User: A lone tryptophan sits on a strand in the binding site of my target, the CRISPR-associated endoribonuclease Cas2. What does the surface around it want from an 88-residue minibinder?

Target: MLVWVVYDITDNKIRNRIVKFCKNKGLYRVQKSVFLGTLDKNEKDELKIMVQDTIDKITDSVYIFPSSKEFLNDTDLIGQGFDKELISDELISKFI

Starting binder: GVEESLDRIRELIAKDNEEHFPLLAANILYLIYDVAESKEQSLELIKIVIGLLQRAVKEVGNKNPAKRRFLKFLIRLARRDSREIKAQ

In silico complex, binder last:
């Protein structure tokens, strides 16, 4: 499933752990503090658990949103790292 | 441009479906880091965006708690980015 990850994490060490996890799962950093890519249900559940175990719930927030290719095709995507072709299943693997 | 990016942000703020929330975040960050042509313009645009978000928090009230929480999250994110830009 297509997934967005949007985060506000204060500690650099914690932030880097979450960034590394997202990159290792094949998500693209489409903007500062924003990842987008395909995760299966198990991978999404792993991300959720890692976030819950790692962040400071007082100062930090991580949003994990489901999305779809149909929704993104109907939406204007703006940004240098934000290309509709990067979001397709076929092309996402090209950039990881 | 700036005007087009702000218009897009206003449209996305009006959306109540959580499906649009990450697009709102991405477009705000695009305005701040890619559309803005200077540090000073970035900081000015952040103030405008925070104002739009604060107004949206008031309009939402308690009718949509998920949207209210996400708008408050975006305000915190924008304030953090303002501080980081000032420190550069």
């Amino acid at each position: 499933m297509l997934v967005w990850v949007v985060y506000d994490i204060t500690d650099n060490k914690i932030r880097n752990r979450i960034v590394k996890f997202c990159k290792n799962k094949g998500l693209y950093r489409v903007q500062k503090s924003v990842f987008l890519g395909t995760l299966d249900k198990n991978e999404k559940d792993e991300l959720k658990i890692m976030v819950q175990d790692t962040i400071d719930k007082i100062t930090d927030s991580v949003y994990i949103f489901p999305s779809s290719k149909e929704f993104l095709n109907d939406t204007d995507l703006i940004g240098q790292g934000f290309d509709k072709e990067l979001i397709s299943d076929e092309l996402i693997s090209k950039f990881i | 441009g700036v005007e087009e990016s702000l218009d897009r942000i206003r449209e996305l703020i009006a959306k109540d479906n959580e499906e649009h929330f990450p697009l709102l975040a991405a477009n705000i960050l695009y305005l701040i880091y890619d559309v803005a042509e200077s540090k000073e313009q970035s900081l000015e645009l952040i103030k405008i965006v925070i104002g739009l978000l604060q107004r949206a928090v008031k309009e939402v009230g308690n009718k949509n708690p998920a949207k209210r929480r996400f708008l408050k999250f975006l305000i915190r994110l924008a304030r953090r980015d303002s501080r980081e830009i000032k420190a550069q």

Advisor: Comparing each variant with the current lead, initially your starting binder, can suggest an answer. All structures and binding effects here are computed predictions, not experimental measurements.

User: Classify E19A, in the binder's second helix, as affinity-enhancing, affinity-reducing or neutral.

Advisor: Affinity-reducing, by prediction. Binder Glu19 rests against target Phe71, and with alanine there is no reliable bound pose. The methyl group may be too short to replace glutamate's contact with the ring.

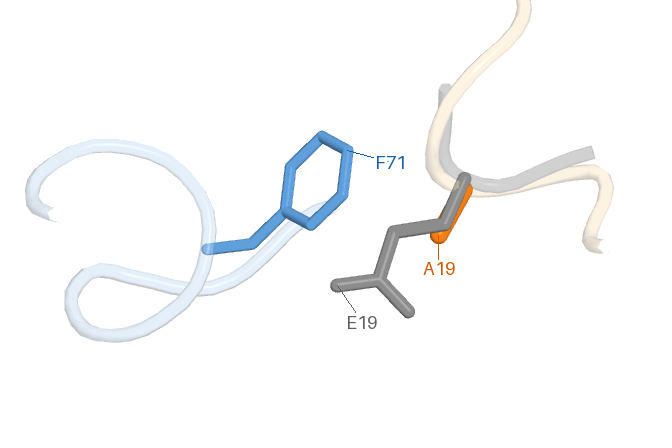
E19A beside target Phe71, with the old side chain gray, the new one orange and target residues blue. In every panel, a dashed line is a polar contact in that particular model; the description keeps to bonds found in a majority of the models.

User: I only have budget for variants that improve binding. Does F73Y, in the fourth helix, qualify?

Advisor: It doesn't; predicted binding falls sharply. Binder Phe73 nestles among target Val6, Tyr7, Asp8, Ser61 and Tyr63. The tyrosine variant cannot be placed with confidence, perhaps because such close surroundings leave no room for a hydroxyl.

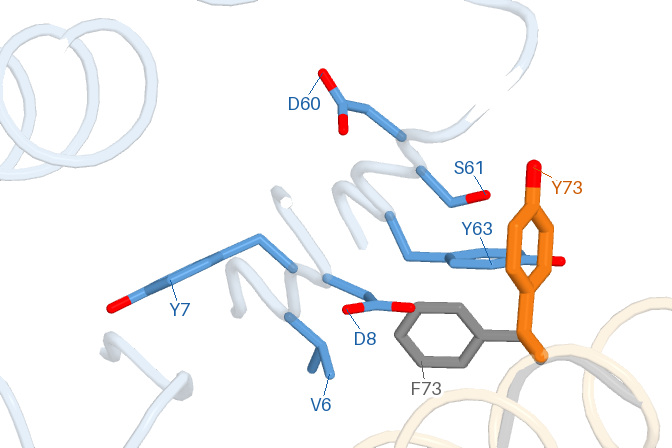
F73Y laid onto the earlier pose, among target Val6, Tyr7, Asp8, Ser61 and Tyr63.

User: Is binding lost with L77Y, one turn further along?

Advisor: Yes, modelled binding declines steeply. Binder Leu77 lies against target Asp8, and a rigid aromatic ring may be too bulky there. That is an inference, since the variant has no trustworthy pose.

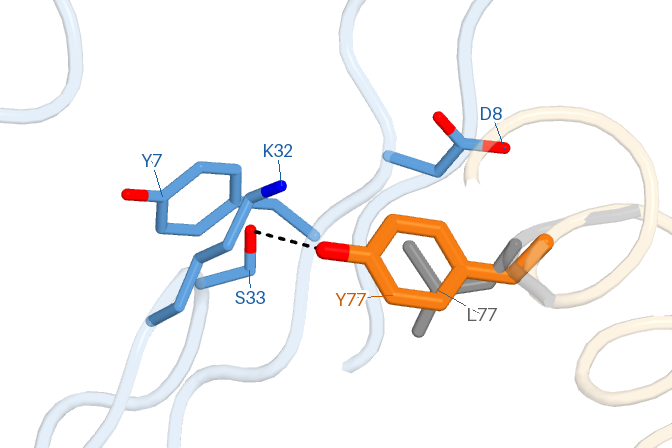
L77Y with target Tyr7, Asp8, Lys32 and Ser33.

User: How would you classify H20Y, in the second helix?

Advisor: Strongly affinity-enhancing in the predictions, so it becomes the current lead. Binder Tyr20 meets target Phe71 just as histidine does, and the larger, less polar ring probably makes a better partner for phenylalanine. Elsewhere, binder Glu84 gains a salt bridge to target Arg15, which may contribute.

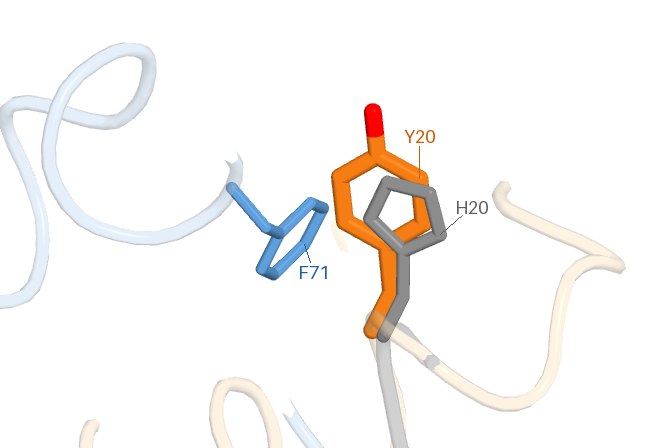
H20Y next to target Phe71.

User: Does P22G, in the same helix, earn a place in my budget?

Advisor: It doesn't; computed binding drops a long way. Binder Pro22 fits against the target's tryptophan, Trp4, and against target Phe65, while glycine hardly reaches either. Losing the proline ring likely leaves a hydrophobic gap and loosens the backbone. The bridge from binder Glu84 to target Arg15 also disappears.

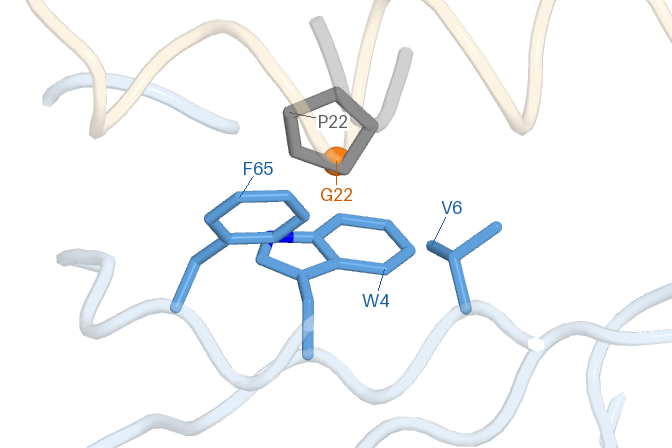
P22G with target Trp4, Val6 and Phe65.

User: Does E84Q, in the fourth helix, cost any binding?

Advisor: Yes, a large loss is predicted. Binder Glu84 forms salt bridges with target Arg15 and Lys32, whereas glutamine manages only a hydrogen bond to Lys32. The side chains are similar in size, which points to the charge as what matters. A new salt bridge from binder Arg76 to target Asp8 does not make up the difference.

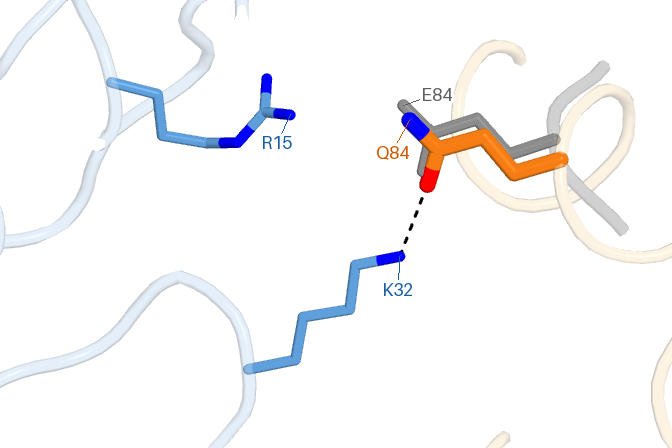
E84Q with target Arg15 and Lys32.

User: Is R8K, in the first helix, enhancing, reducing or neutral?

Advisor: Neutral, as modelled, so the current lead keeps arginine. Binder Arg8 leans on target Leu77, while lysine only grazes target Asp76. Another long, positive side chain seems an adequate substitute in this design.

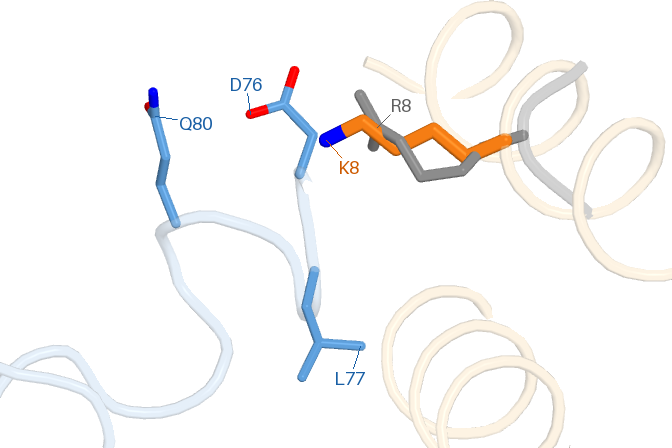
R8K near target Asp76, Leu77 and Gln80.

User: Would P22L qualify as an improvement?

Advisor: It wouldn't; expected binding is far weaker. Proline's fit against target Trp4 and Phe65 gives way to an uncertain pose. Since glycine also does poorly, the site may need proline's compact shape or its backbone constraint, and leucine offers neither.

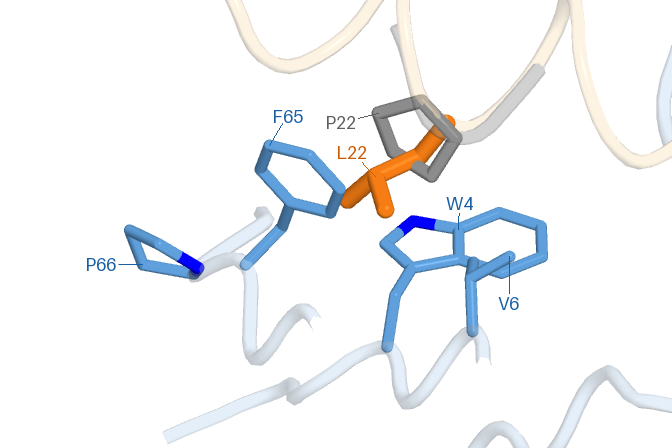
P22L laid onto the earlier pose, with target Trp4, Val6, Phe65 and Pro66.

User: Is binding lost with D34N, in the second helix?

Advisor: No, it is predicted to rise, and the current lead becomes H20Y/D34N. Binder Asn34 keeps aspartate's hydrogen bond to target Gln31 and adds both packing and a hydrogen bond with target Asp83. A neutral amide can donate a hydrogen bond to a carboxylate that aspartate would repel, which plausibly explains the gain. Binder Arg8 also picks up contact with target Gln80, while binder Tyr33 loses its hydrogen bond to target Lys32.

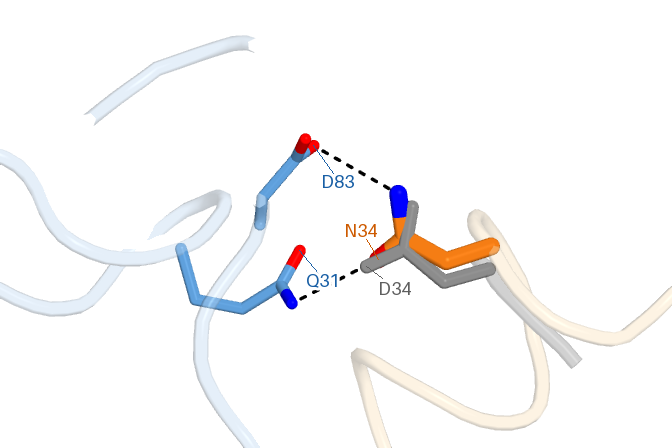
D34N with target Gln31 and Asp83.

User: Which class does Y30L, one turn earlier, fall into?

Advisor: Affinity-reducing, according to the model. In the current lead, binder Tyr30 lies over target Gly81. Leucine touches target Gly79 as well, and other packing shifts, but binder Asn34 loses target Asp83 and binder Arg8 leaves target Gln80. Tyrosine's broad ring may hold this target loop in a more favorable position.

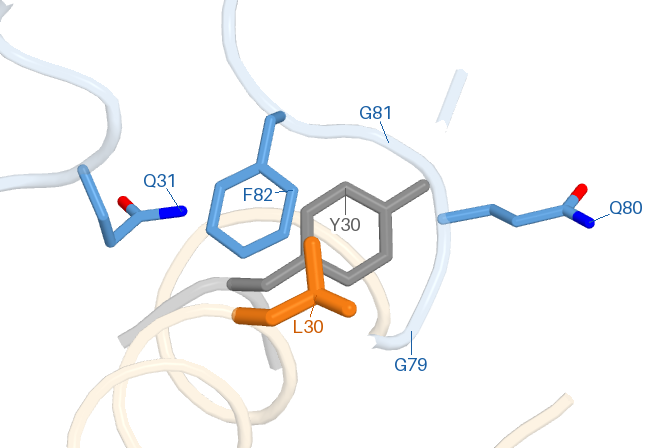
Y30L with target Gln31, Gly79, Gln80, Gly81 and Phe82.

User: Is F21I, also in the second helix, worth paying for?

Advisor: It isn't; predicted binding goes down heavily. Binder Phe21 sits against target Phe65, and the isoleucine variant has no dependable placement. Both side chains are hydrophobic, so the ring's reach and flat face are probably what count.

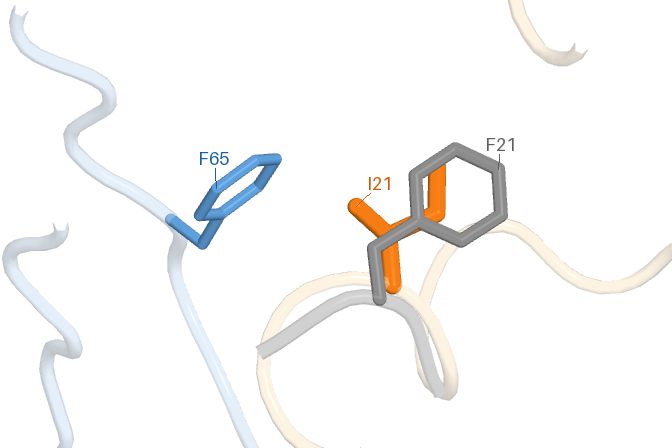
F21I beside target Phe65.

User: Does binding suffer with P22I?

Advisor: Yes, severely in the predictions. Binder Pro22 covers target Trp4 and Phe65, but isoleucine yields no convincing complex. With glycine and leucine faring as badly, the preference appears to be for proline itself, beyond any need for a greasy side chain.

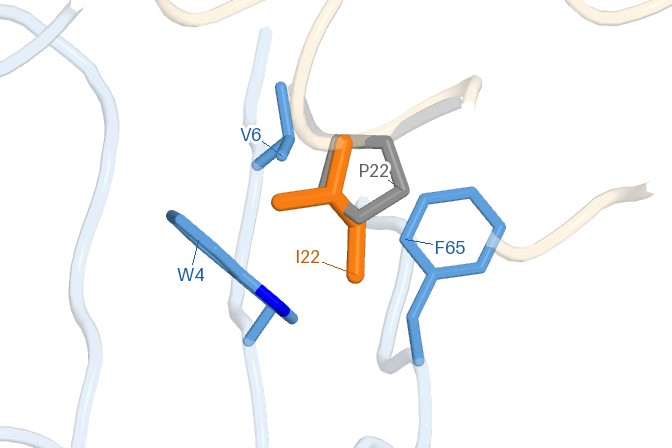
P22I laid onto the earlier pose, with target Trp4, Val6 and Phe65.

User: Classify R8V for me.

Advisor: Affinity-reducing, as computed. In the current lead, binder Arg8 contacts target Leu77 and Gln80 and hydrogen-bonds to the latter. Valine merely brushes target Leu77 and Ile78, and binder Asn34 parts from target Asp83. Valine likely lacks the reach to engage this loop.

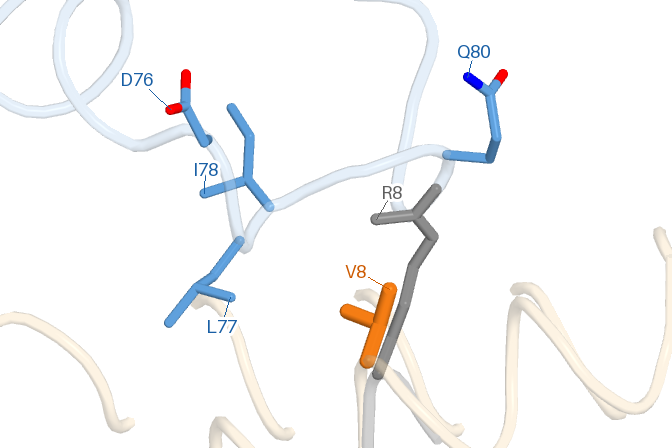
R8V near target Asp76, Leu77, Ile78 and Gln80.

User: Does R8T make the cut?

Advisor: It doesn't; modelled binding goes down. Threonine trades arginine's hold on target Leu77 and Gln80 for a faint touch on Gly79. Binder Glu11 settles against target Leu77, but binder Asn34 and Glu84 lose target Asp83 and Arg15, respectively. Given lysine's neutral result in the earlier design, length, positive charge or both seem useful here.

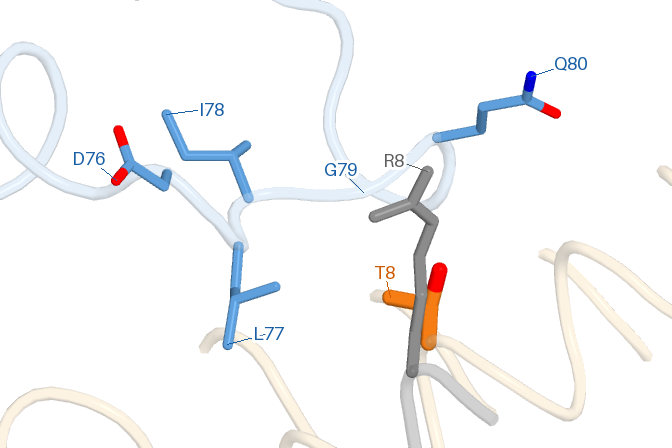
R8T with the target stretch from Asp76 to Gln80.

User: Is binding lost with Y30H?

Advisor: Yes, it is expected to decline. Histidine keeps tyrosine's contact with target Gly81, adds packing on Gln80 and hydrogen-bonds to that residue's backbone. Binder Tyr33 also regains its hydrogen bond to target Lys32. Yet, as with leucine, binder Asn34 separates from target Asp83, which may outweigh these additions.

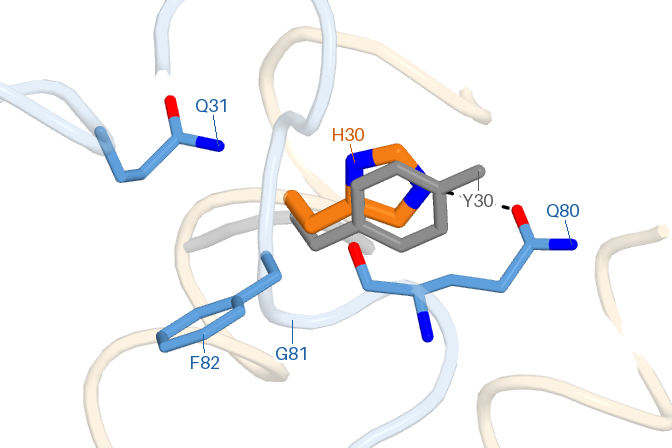
Y30H with target Gln31, Gln80, Gly81 and Phe82.

User: Where does E11I, in the first helix, belong among the three classes?

Advisor: It is predicted to be affinity-reducing. Both side chains only skim target Leu77, so the local contacts don't explain the result. The distant salt bridge from binder Glu84 to target Arg15 is lost, though the connection is unclear.

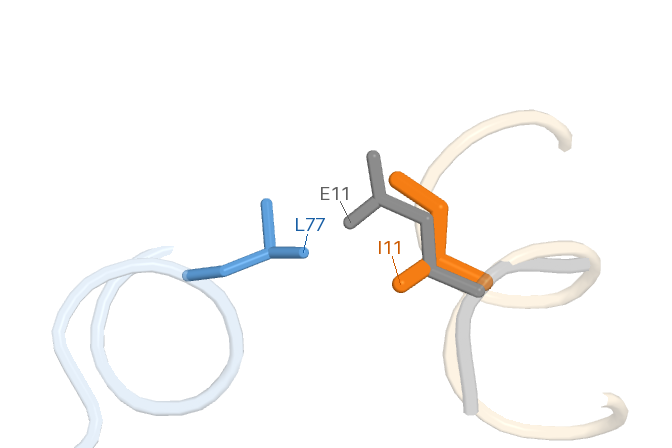
E11I near target Leu77.

User: Does N27Y, in the second helix, qualify for my budget?

Advisor: It doesn't; computed binding is much weaker. Binder Asn27 rests on target Gln80, whereas tyrosine contacts target Leu77 instead. Binder Tyr33 recovers its hydrogen bond to target Lys32, but binder Asn34 loses target Asp83. The large ring may push the target loop out of position.

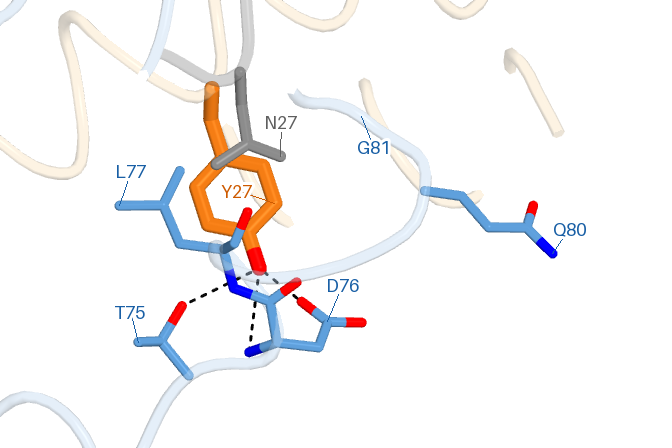
N27Y with target Thr75, Asp76, Leu77, Gln80 and Gly81.

User: Is binding lost on restoring histidine with Y20H?

Advisor: Yes, predicted binding falls substantially. Either ring touches target Phe71, but with histidine, binder Glu84 loses target Arg15 and binder Asn34 loses target Asp83. New contacts from binder Ala26 to target Phe82 and binder Tyr33 to target Lys32 do not compensate. Tyrosine is thus favored with or without D34N, perhaps because it seats the whole binder better.

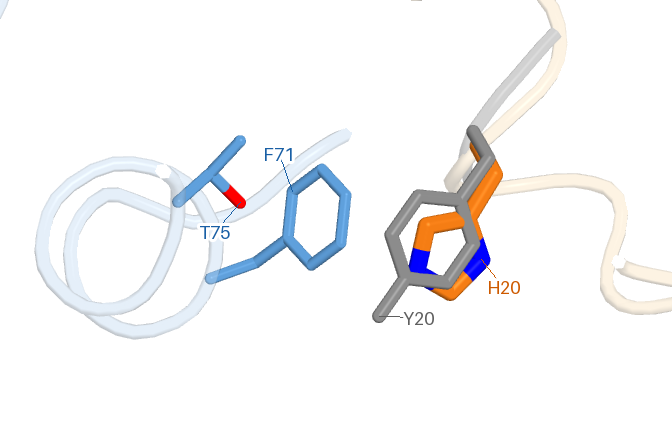
Y20H with target Phe71 and Thr75.

User: Which design comes out best overall?

Advisor: H20Y/D34N, which has a confidently modelled interface and is predicted to bind far better than the start.

Its sequence: GVEESLDRIRELIAKDNEEYFPLLAANILYLIYNVAESKEQSLELIKIVIGLLQRAVKEVGNKNPAKRRFLKFLIRLARRDSREIKAQ

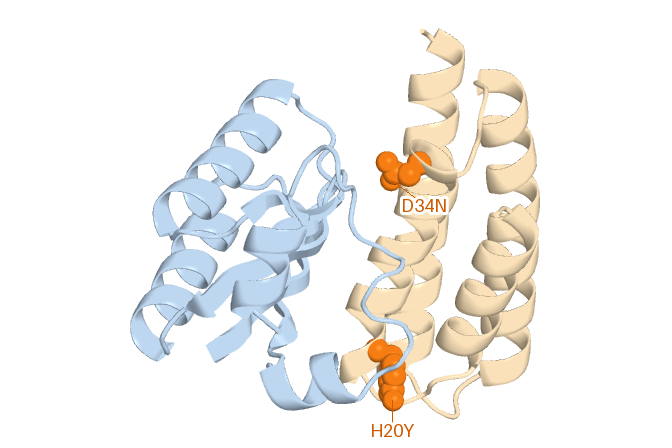
The whole final complex, with the target pale blue, the binder pale orange and the H20Y/D34N side chains as orange spheres.

User: So what does this target want from a binder?

Advisor: The predictions favor a closely fitted hydrophobic center. Binder Tyr20 pairs with target Phe71, supported by binder Glu19 and Leu23. Binder Phe21 meets target Phe65, binder Pro22 fits against target Trp4 and Phe65, and binder Phe73 fills the patch around target Val6 and Tyr63.

Around that center, they favor matched polar groups: a negative charge at binder position 84 for target Arg15 and Lys32, and a neutral amide at 34 for target Gln31 and Asp83. Facing the target loop from Leu77 to Gly81, the binder does best with tyrosine at 30, a modest asparagine at 27 and a long, positive side chain at 8. Glutamate is also preferred to isoleucine at 11, for no evident reason.

In the binder, the predictions argue against replacing Pro22, adding bulk at 27, 73 or 77, removing the ring at 21, putting short side chains at 8 or 19, and neutralizing Glu84. They also suggest judging each change across the whole interface, because a new local contact can come with the loss of others elsewhere.